The target is an antibiotic biosynthesis monooxygenase from Desulfovibrio. The site is a largely helical surface, together with neighbouring strand and loop residues, and the binder is a nanobody that meets it mainly through CDR2 and CDR3.

Target sequence: MTSHVRVTAVLIALPGKSDAVKAAIETVVPHTRKEEGCIQYDPHRCTTDSNKFLFFEEWVSQDHLDAHLHQPHLLAFREKVSGLLAHAPEVLVWKPL

Starting nanobody: QVQLQESGGGLVQPGGSLRLSCAASGSLSSNYAMGWYRQTPGNQRELVATISSKGRTNYADSLKGRFTISRENAENTVYLQMNSLKPEDTAIYYCKYIALRYLSGEGDYWGQGTQVTVSS

Here is the predicted structure of the unmutated complex.
Amino acid sequence: MTSHVRVTAVLIALPGKSDAVKAAIETVVPHTRKEEGCIQYDPHRCTTDSNKFLFFEEWVSQDHLDAHLHQPHLLAFREKVSGLLAHAPEVLVWKPL
Amino acid sequence: QVQLQESGGGLVQPGGSLRLSCAASGSLSSNYAMGWYRQTPGNQRELVATISSKGRTNYADSLKGRFTISRENAENTVYLQMNSLKPEDTAIYYCKYIALRYLSGEGDYWGQGTQVTVSS
């Protein structure tokens, strides 16, 4: 049975860049939440490492997630965080138990 | 490796139309997008439109209604139909292959661009 697509994404900011990453996240979130098929799009900041951020995401289908990846607001977000992250984001897809 | 070949640019009078095309070849993913960007001197490249390999389109808000992006199902070619052209649309138009990696430009490729000039 096909279920929703559940994603976590971890972003780690370079030292001194975490506020810029936070601001970029705050800009992209309301646009993403309006996308067709966006069920959940929730950013978090780690309580023990202020440079670490986590998105919890849920999408109706893979096609909706794929559409998200070329939305103008997400492509703009990608540009804004370019050079602000310590390494490529860790992205995992999940199934419920 | 992905190669992009743009065509269809040129000189056109205000109110006219042009159709740009971009053919992608090489090691294409089964799931990707293609986009058109434009650039005027002294400015950053501006997104115009994108279309995924499955046909889903997105447009920059400022260009809605005059420009249409499309693709041919059997080929890896995308088109930008530009109608009611204005002098402000004068720019170099670039095709982009978008690998659809989450928050990463790895695997993305740019074309070399085609000039569009709108003038009497």

The structures are computed, and every effect on binding is a judgement drawn from the predicted interface, with nothing measured. Residues are numbered sequentially along each chain, without an antibody numbering scheme.

In the starting model, the nanobody's Ala33, Thr50, Ser52, Asn58 and Leu100 gather around target His70. From CDR3, Tyr102 and Leu103 reach a mostly hydrophobic patch formed by the target's strands and helices. Salt bridges link binder Lys54, Arg56 and Asp108 to target Asp63, Glu36 and Arg78, respectively. Each design is made from, and compared with, the best so far, called the working design.

The first mutation is p.Tyr102Glu in CDR3, where the tyrosine lies against target Ala9, Glu57, Leu69 and Val91 and hydrogen bonds to Glu57. The design is predicted to bind much more weakly. Glu102 gives up those contacts for a backbone hydrogen bond to target Arg78, and binder Arg56 loses its salt bridge. A carboxylate is probably a poor match for a greasy patch that already holds an acid.

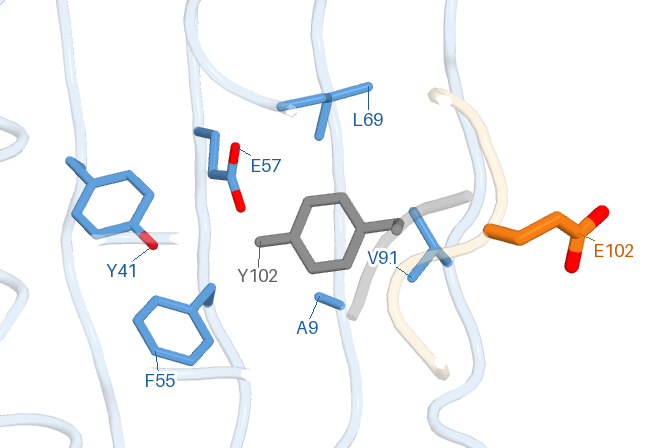
Close-up of p.Tyr102Glu, with the old side chain in gray, the new one in orange, and target residues including Ala9, Glu57, Leu69 and Val91 in blue. Each close-up shows one of several predicted models, with close polar atoms joined by dashes; the text goes by what most predictions agree on, which may be fewer bonds.

Also in CDR3, p.Ile98Arg replaces a residue that only grazes target Leu75 and Arg78. This is predicted to be strongly deleterious. The nanobody cannot be placed reliably, so there are no new contacts to read. A long, positive side chain beside target Arg78 could be repelled, but that is conjecture.

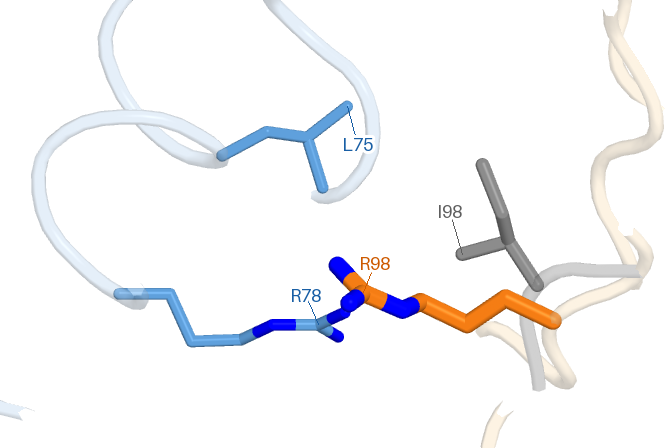
The p.Ile98Arg variant laid onto the earlier design's pose, with target Leu75 and Arg78.

In CDR2, p.Asn58Leu changes an asparagine that hydrogen bonds to target His70 and Gln71 and rests against Gln71 and Pro72. The result is predicted to bind more tightly and becomes the working design. Leu58 lies against target His70 and Gln71 without the hydrogen bonds, which suggests that nonpolar contact can be worth more here than polar bonds that compete with water.

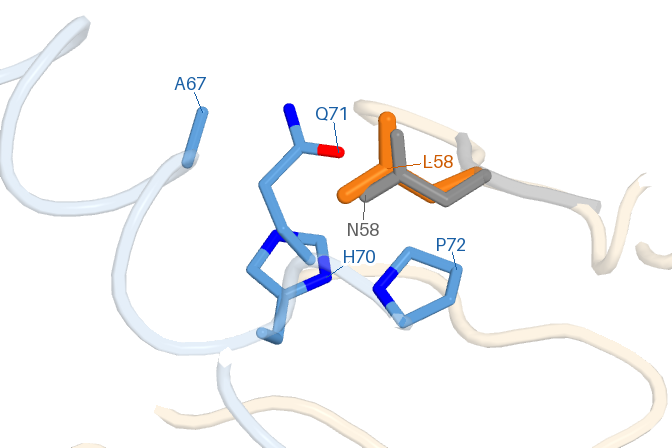
Close-up of p.Asn58Leu with target Ala67, His70, Gln71 and Pro72.

Next comes p.Leu103Ile, at a CDR3 leucine nestled among target Leu11, Leu74, Phe77, Arg78 and Pro89. This design is expected to be a much weaker binder. Ile103 reaches only target Phe77, the pose shifts, and binder Thr50 loses its hydrogen bond to the backbone of target His70. The two side chains are the same size, so the likely problem is shape: isoleucine branches closer to the backbone.

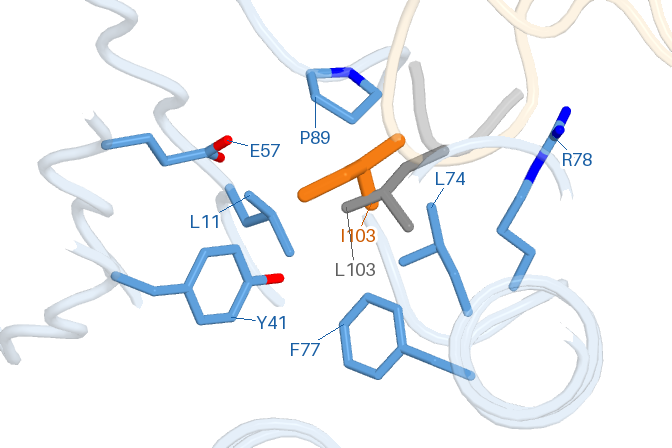
Close-up of p.Leu103Ile with target residues including Leu11, Leu74, Phe77, Arg78 and Pro89.

The next design combines p.Leu58Phe and p.Ser104Gly. Leu58 touches target His70 and Gln71, while Ser104 in CDR3 makes a backbone hydrogen bond to target Arg78. The pair is predicted to be beneficial, and both mutations are carried forward. Phe58 spreads across target Ala67, His70, Gln71 and Pro72, and framework Leu47 picks up target Leu75. Gly104, however, loses the hydrogen bond, and neighbouring Leu103 lets go of target Leu11, Leu74 and Phe77. The ring's gains may outweigh those losses, though this design alone cannot separate the mutations.

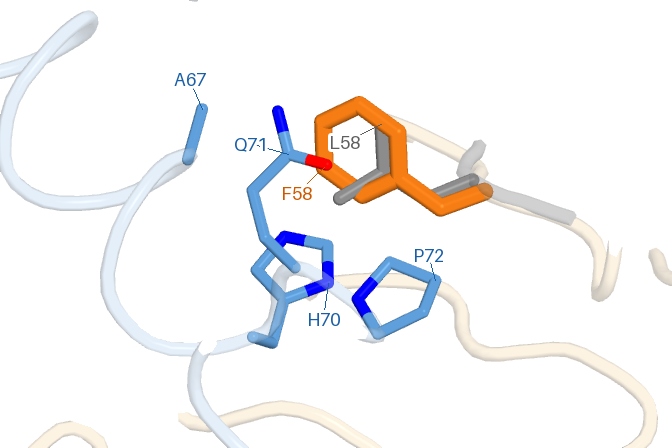
Close-up of p.Leu58Phe with target Ala67, His70, Gln71 and Pro72.

With p.Gly104Ser, serine returns in place of a glycine that scarcely meets target Arg78. The design is predicted to bind more tightly and takes over as the working design. The backbone hydrogen bond to target Arg78 is back, and binder Leu103 again contacts target Leu11, Leu74 and Phe77. Serine, being less flexible than glycine, probably steadies the loop. This design differs from the Leu58 design only by Phe58, so the ring can now be credited with the gain between them.

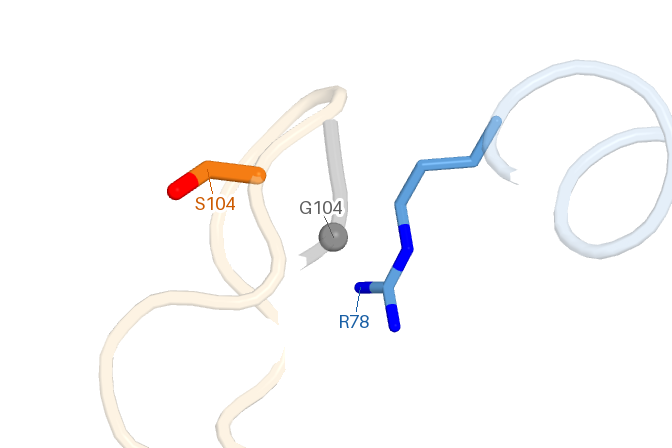
Close-up of p.Gly104Ser with target Arg78.

At the base of CDR3, p.Lys96Ile removes a positive charge that sits near the positive Arg78 of the target. The mutation is predicted to be damaging. Ile96 makes no lasting contact with the target. Although framework Arg45 gains a salt bridge to target Glu79, binder Tyr102 loses its contact with target Ala9 and its hydrogen bond to Glu57. The lysine may help position CDR3 in a way that outweighs any repulsion.

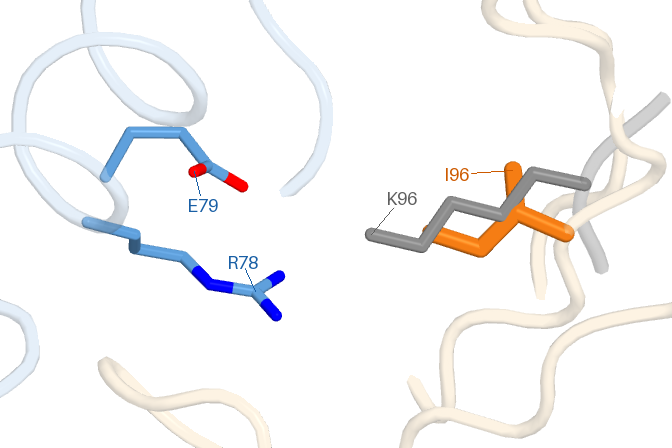
Close-up of p.Lys96Ile with target Arg78 and Glu79.

Back in CDR2, p.Phe58Ile replaces the ring covering target Ala67, His70, Gln71 and Pro72. A much weaker binder is expected. Ile58 touches the same residues, but elsewhere in the loop Thr50 loses its bond to the backbone of target His70, Ser52 leaves that histidine, and Lys54 parts from target Asp63. Hydrophobicity alone seems insufficient. Since leucine was favored over asparagine, isoleucine's branching may be what seats CDR2 poorly.

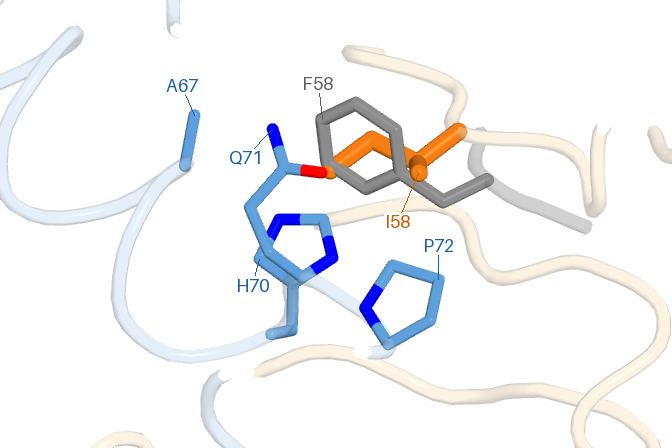
Close-up of p.Phe58Ile with target Ala67, His70, Gln71 and Pro72.

Another design pairs p.Thr50Asn with p.Asp108Glu. Thr50 in CDR2 leans on target His70 and hydrogen bonds to its backbone and side chain, while Asp108 in CDR3 forms a salt bridge with target Arg78. Together they are predicted to be highly deleterious. The new residues keep the hydrogen bonds and the bridge, but Asn50 no longer packs against the histidine, and binder Leu103 loses target Leu74. These modest changes do not readily explain so large an effect or show which mutation is responsible.

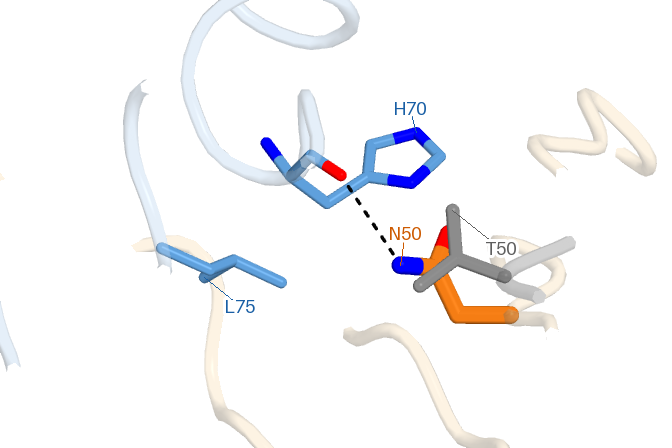
Close-up of p.Thr50Asn with target His70 and Leu75.

The mutation p.Leu103Glu puts an acid where leucine contacts target Leu11, Leu74, Phe77 and Pro89. The nanobody is predicted to bind more weakly. Glu103 finds no stable partner, and binder Ser104 loses its backbone bond to target Arg78. Presumably this hydrophobic patch offers nothing to repay stripping water from a charge.

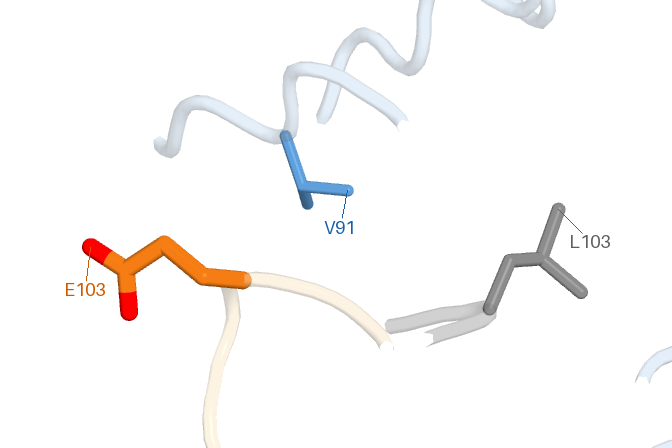
Close-up of p.Leu103Glu, with the old binder laid onto the new pose and target Val91 drawn.

Then p.Lys54Arg and p.Tyr102Ile come together. Lys54 in CDR2 pairs with target Asp63, and Tyr102 sits against target Ala9, Leu69 and Val91 while hydrogen bonding to Glu57. This combination is expected to be a weaker binder. Arg54 keeps the salt bridge. Ile102 touches target Val7, Leu69 and Val91 but misses Ala9 and Glu57, and binder Leu103 slips off target Leu11 and Leu74. Loss of the tyrosine's reach and hydroxyl is a plausible cause, although the mutations are not separated here.

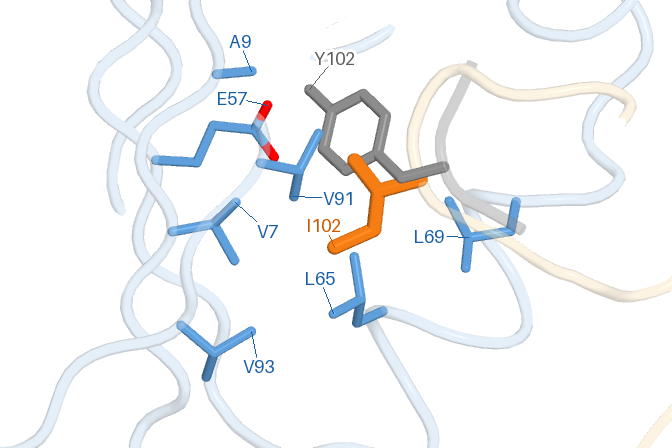
Close-up of p.Tyr102Ile with target residues including Val7, Ala9, Glu57, Leu69 and Val91.

Now p.Thr50Asn appears alone, again replacing the threonine that packs against and hydrogen bonds to target His70. It is predicted to be neutral, and the working design keeps threonine. Asn50 preserves both the bonding and the packing, and binder Lys54 gains a salt bridge to target Asp66. Either small polar residue seems to serve. The earlier pair's penalty therefore points to p.Asp108Glu, by itself or in combination with Asn50.

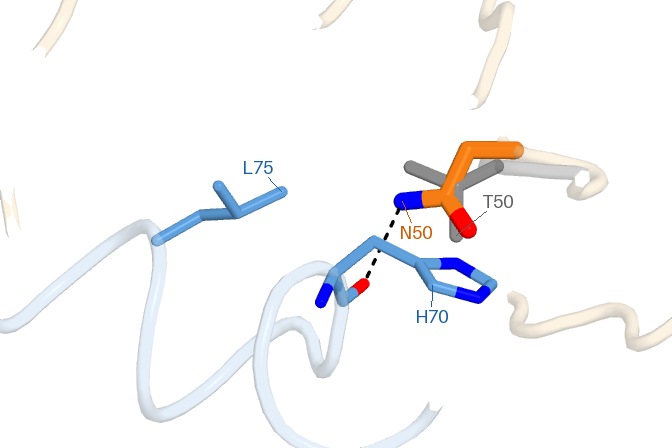
Close-up of p.Thr50Asn with target His70 and Leu75.

Nearby in CDR2, p.Ser52Gly removes a small side chain that rests on target His70. The mutation is predicted to be tolerated, with binding about unchanged, and is not carried forward. Gly52 hardly reaches the histidine, and binder Arg56 also loses contact with it, so these particular contacts appear to contribute little.

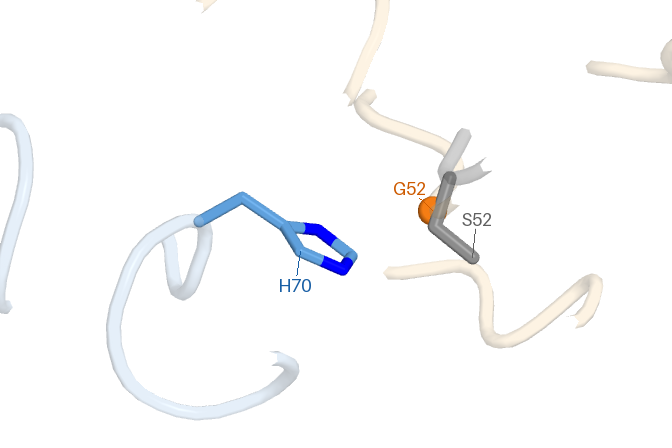
Close-up of p.Ser52Gly with target His70.

The same serine on target His70 changes in p.Ser52Leu, alongside p.Tyr59His at a CDR2 tyrosine that just brushes target Pro72. This design is predicted to bind far more weakly. Leu52 contacts target Asp66 and His70, while His59 has no persistent contact. Binder Thr50 loses its bond to the backbone of target His70, and binder Arg56 comes off that histidine. Leucine may crowd this spot, but an effect of replacing Tyr59 cannot be excluded.

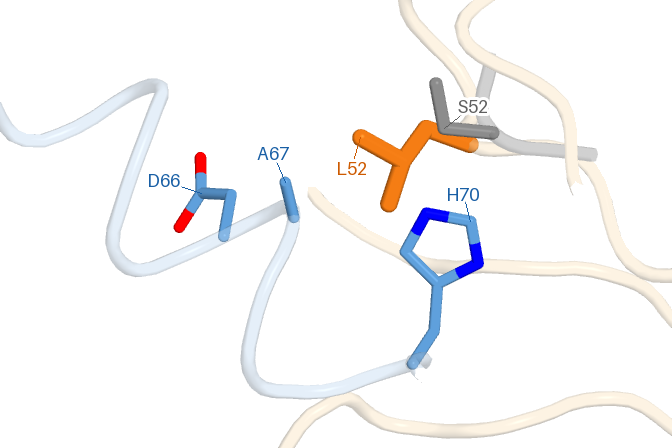
Close-up of p.Ser52Leu with target Asp66, Ala67 and His70.

A further design carries p.Arg56Lys and p.Ser104Asn. Arg56 in CDR2 bridges to target Glu36 and lies along Ala67 and His70, while Ser104 bonds through its backbone to target Arg78. The pair is predicted to be deleterious. Lys56 retains only the contact with target His70, and Asn104 merely skims target Arg78 and Ala88. Binder Leu103 also loses target Leu74. The missing salt bridge, the missing hydrogen bond or both could account for the result.

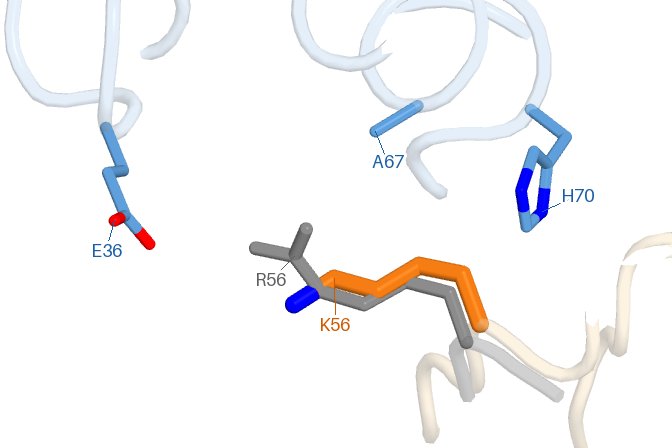
Close-up of p.Arg56Lys with target Glu36, Ala67 and His70.

With p.Ser104Asp, an acid replaces the serine whose backbone bonds to target Arg78. Weaker binding is predicted. Asp104 keeps that bond but forms no salt bridge with the arginine, and the contacts do not explain the decline. Taken with the glycine and asparagine designs, it hints that serine's size and conformational preferences suit this loop.

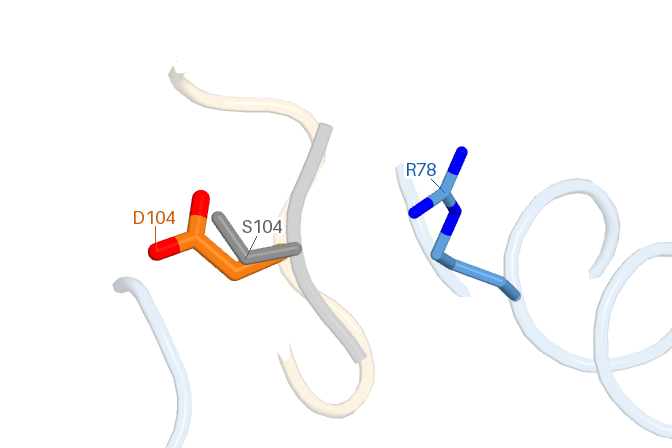
Close-up of p.Ser104Asp with target Arg78.

In the next design, p.Phe58His accompanies p.Leu100Met. Phe58 covers target Ala67, His70, Gln71 and Pro72, and Leu100 in CDR3 touches target Leu69 and His70. The result is expected to be a weaker binder. His58 trades packing on target Ala67 for a hydrogen bond to its backbone, keeping the other contacts. Met100 adds target Asp66, while binder Arg56 loses target His70. A more polar ring may suit this surface less well, though methionine could equally contribute.

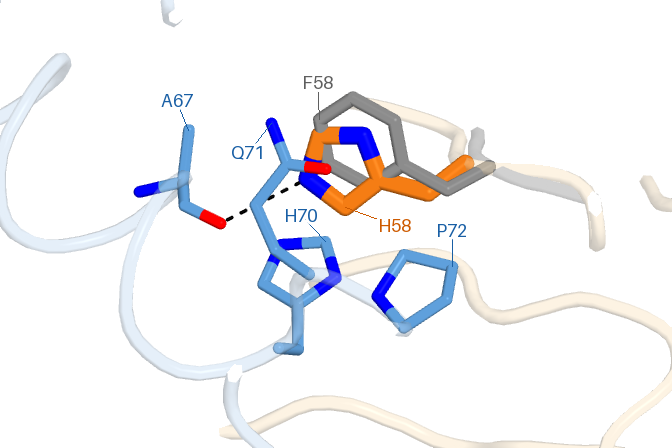
Close-up of p.Phe58His with target Ala67, His70, Gln71 and Pro72.

On its own, p.Lys54Arg exchanges the lysine paired with target Asp63 for another basic residue. The change is predicted to be neutral, and the working design keeps lysine. Arg54 makes the same salt bridge, so either positive side chain appears adequate. This makes p.Tyr102Ile the likelier source of the loss when the two came together.

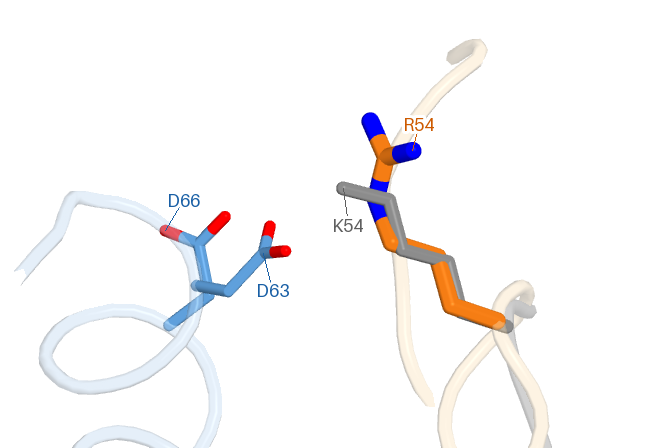
Close-up of p.Lys54Arg with target Asp63 and Asp66.

The best design overall is the one obtained when Ser104 is restored. It differs from the start only by p.Asn58Phe, has a confidently modelled interface, and is predicted to bind much more tightly than the starting nanobody.

Final sequence: QVQLQESGGGLVQPGGSLRLSCAASGSLSSNYAMGWYRQTPGNQRELVATISSKGRTFYADSLKGRFTISRENAENTVYLQMNSLKPEDTAIYYCKYIALRYLSGEGDYWGQGTQVTVSS

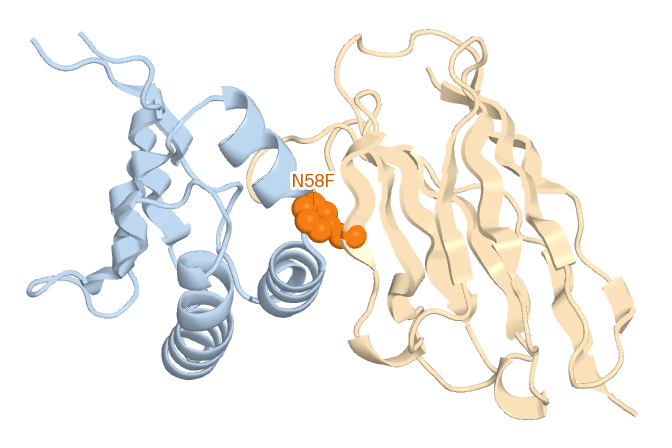
The whole final complex, with the target in pale blue, the binder in pale orange, and the side chain changed by p.Asn58Phe as orange spheres.

For this target, the predictions favor a binder that surrounds His70 with CDR2 and fills the hydrophobic patch with CDR3. At binder position 58 they prefer a flat, nonpolar ring spanning target Ala67, His70, Gln71 and Pro72. Position 50 suits a small polar residue, threonine or asparagine, that hydrogen bonds to target His70, and position 52 accepts serine or glycine. In CDR3, they favor Tyr102 for its packing and its hydrogen bond to target Glu57, Leu103 for its fit against target Leu11, Leu74, Phe77 and Pro89, and Ser104, which appears to hold that leucine in place.

Around this core, the favored design keeps salt bridges from binder Lys54 (arginine also serves) to target Asp63, from Arg56 to target Glu36, and from Asp108 to target Arg78, although positions 56 and 108 change only in paired mutations. The predictions argue against acids at binder positions 102 to 104, glycine at 104, arginine at 98, and isoleucine at 58, 96 or 103, and less certainly against isoleucine at 102 or bulk at 52. Even among hydrophobic side chains of equal size, shape makes a large difference to predicted binding at this site.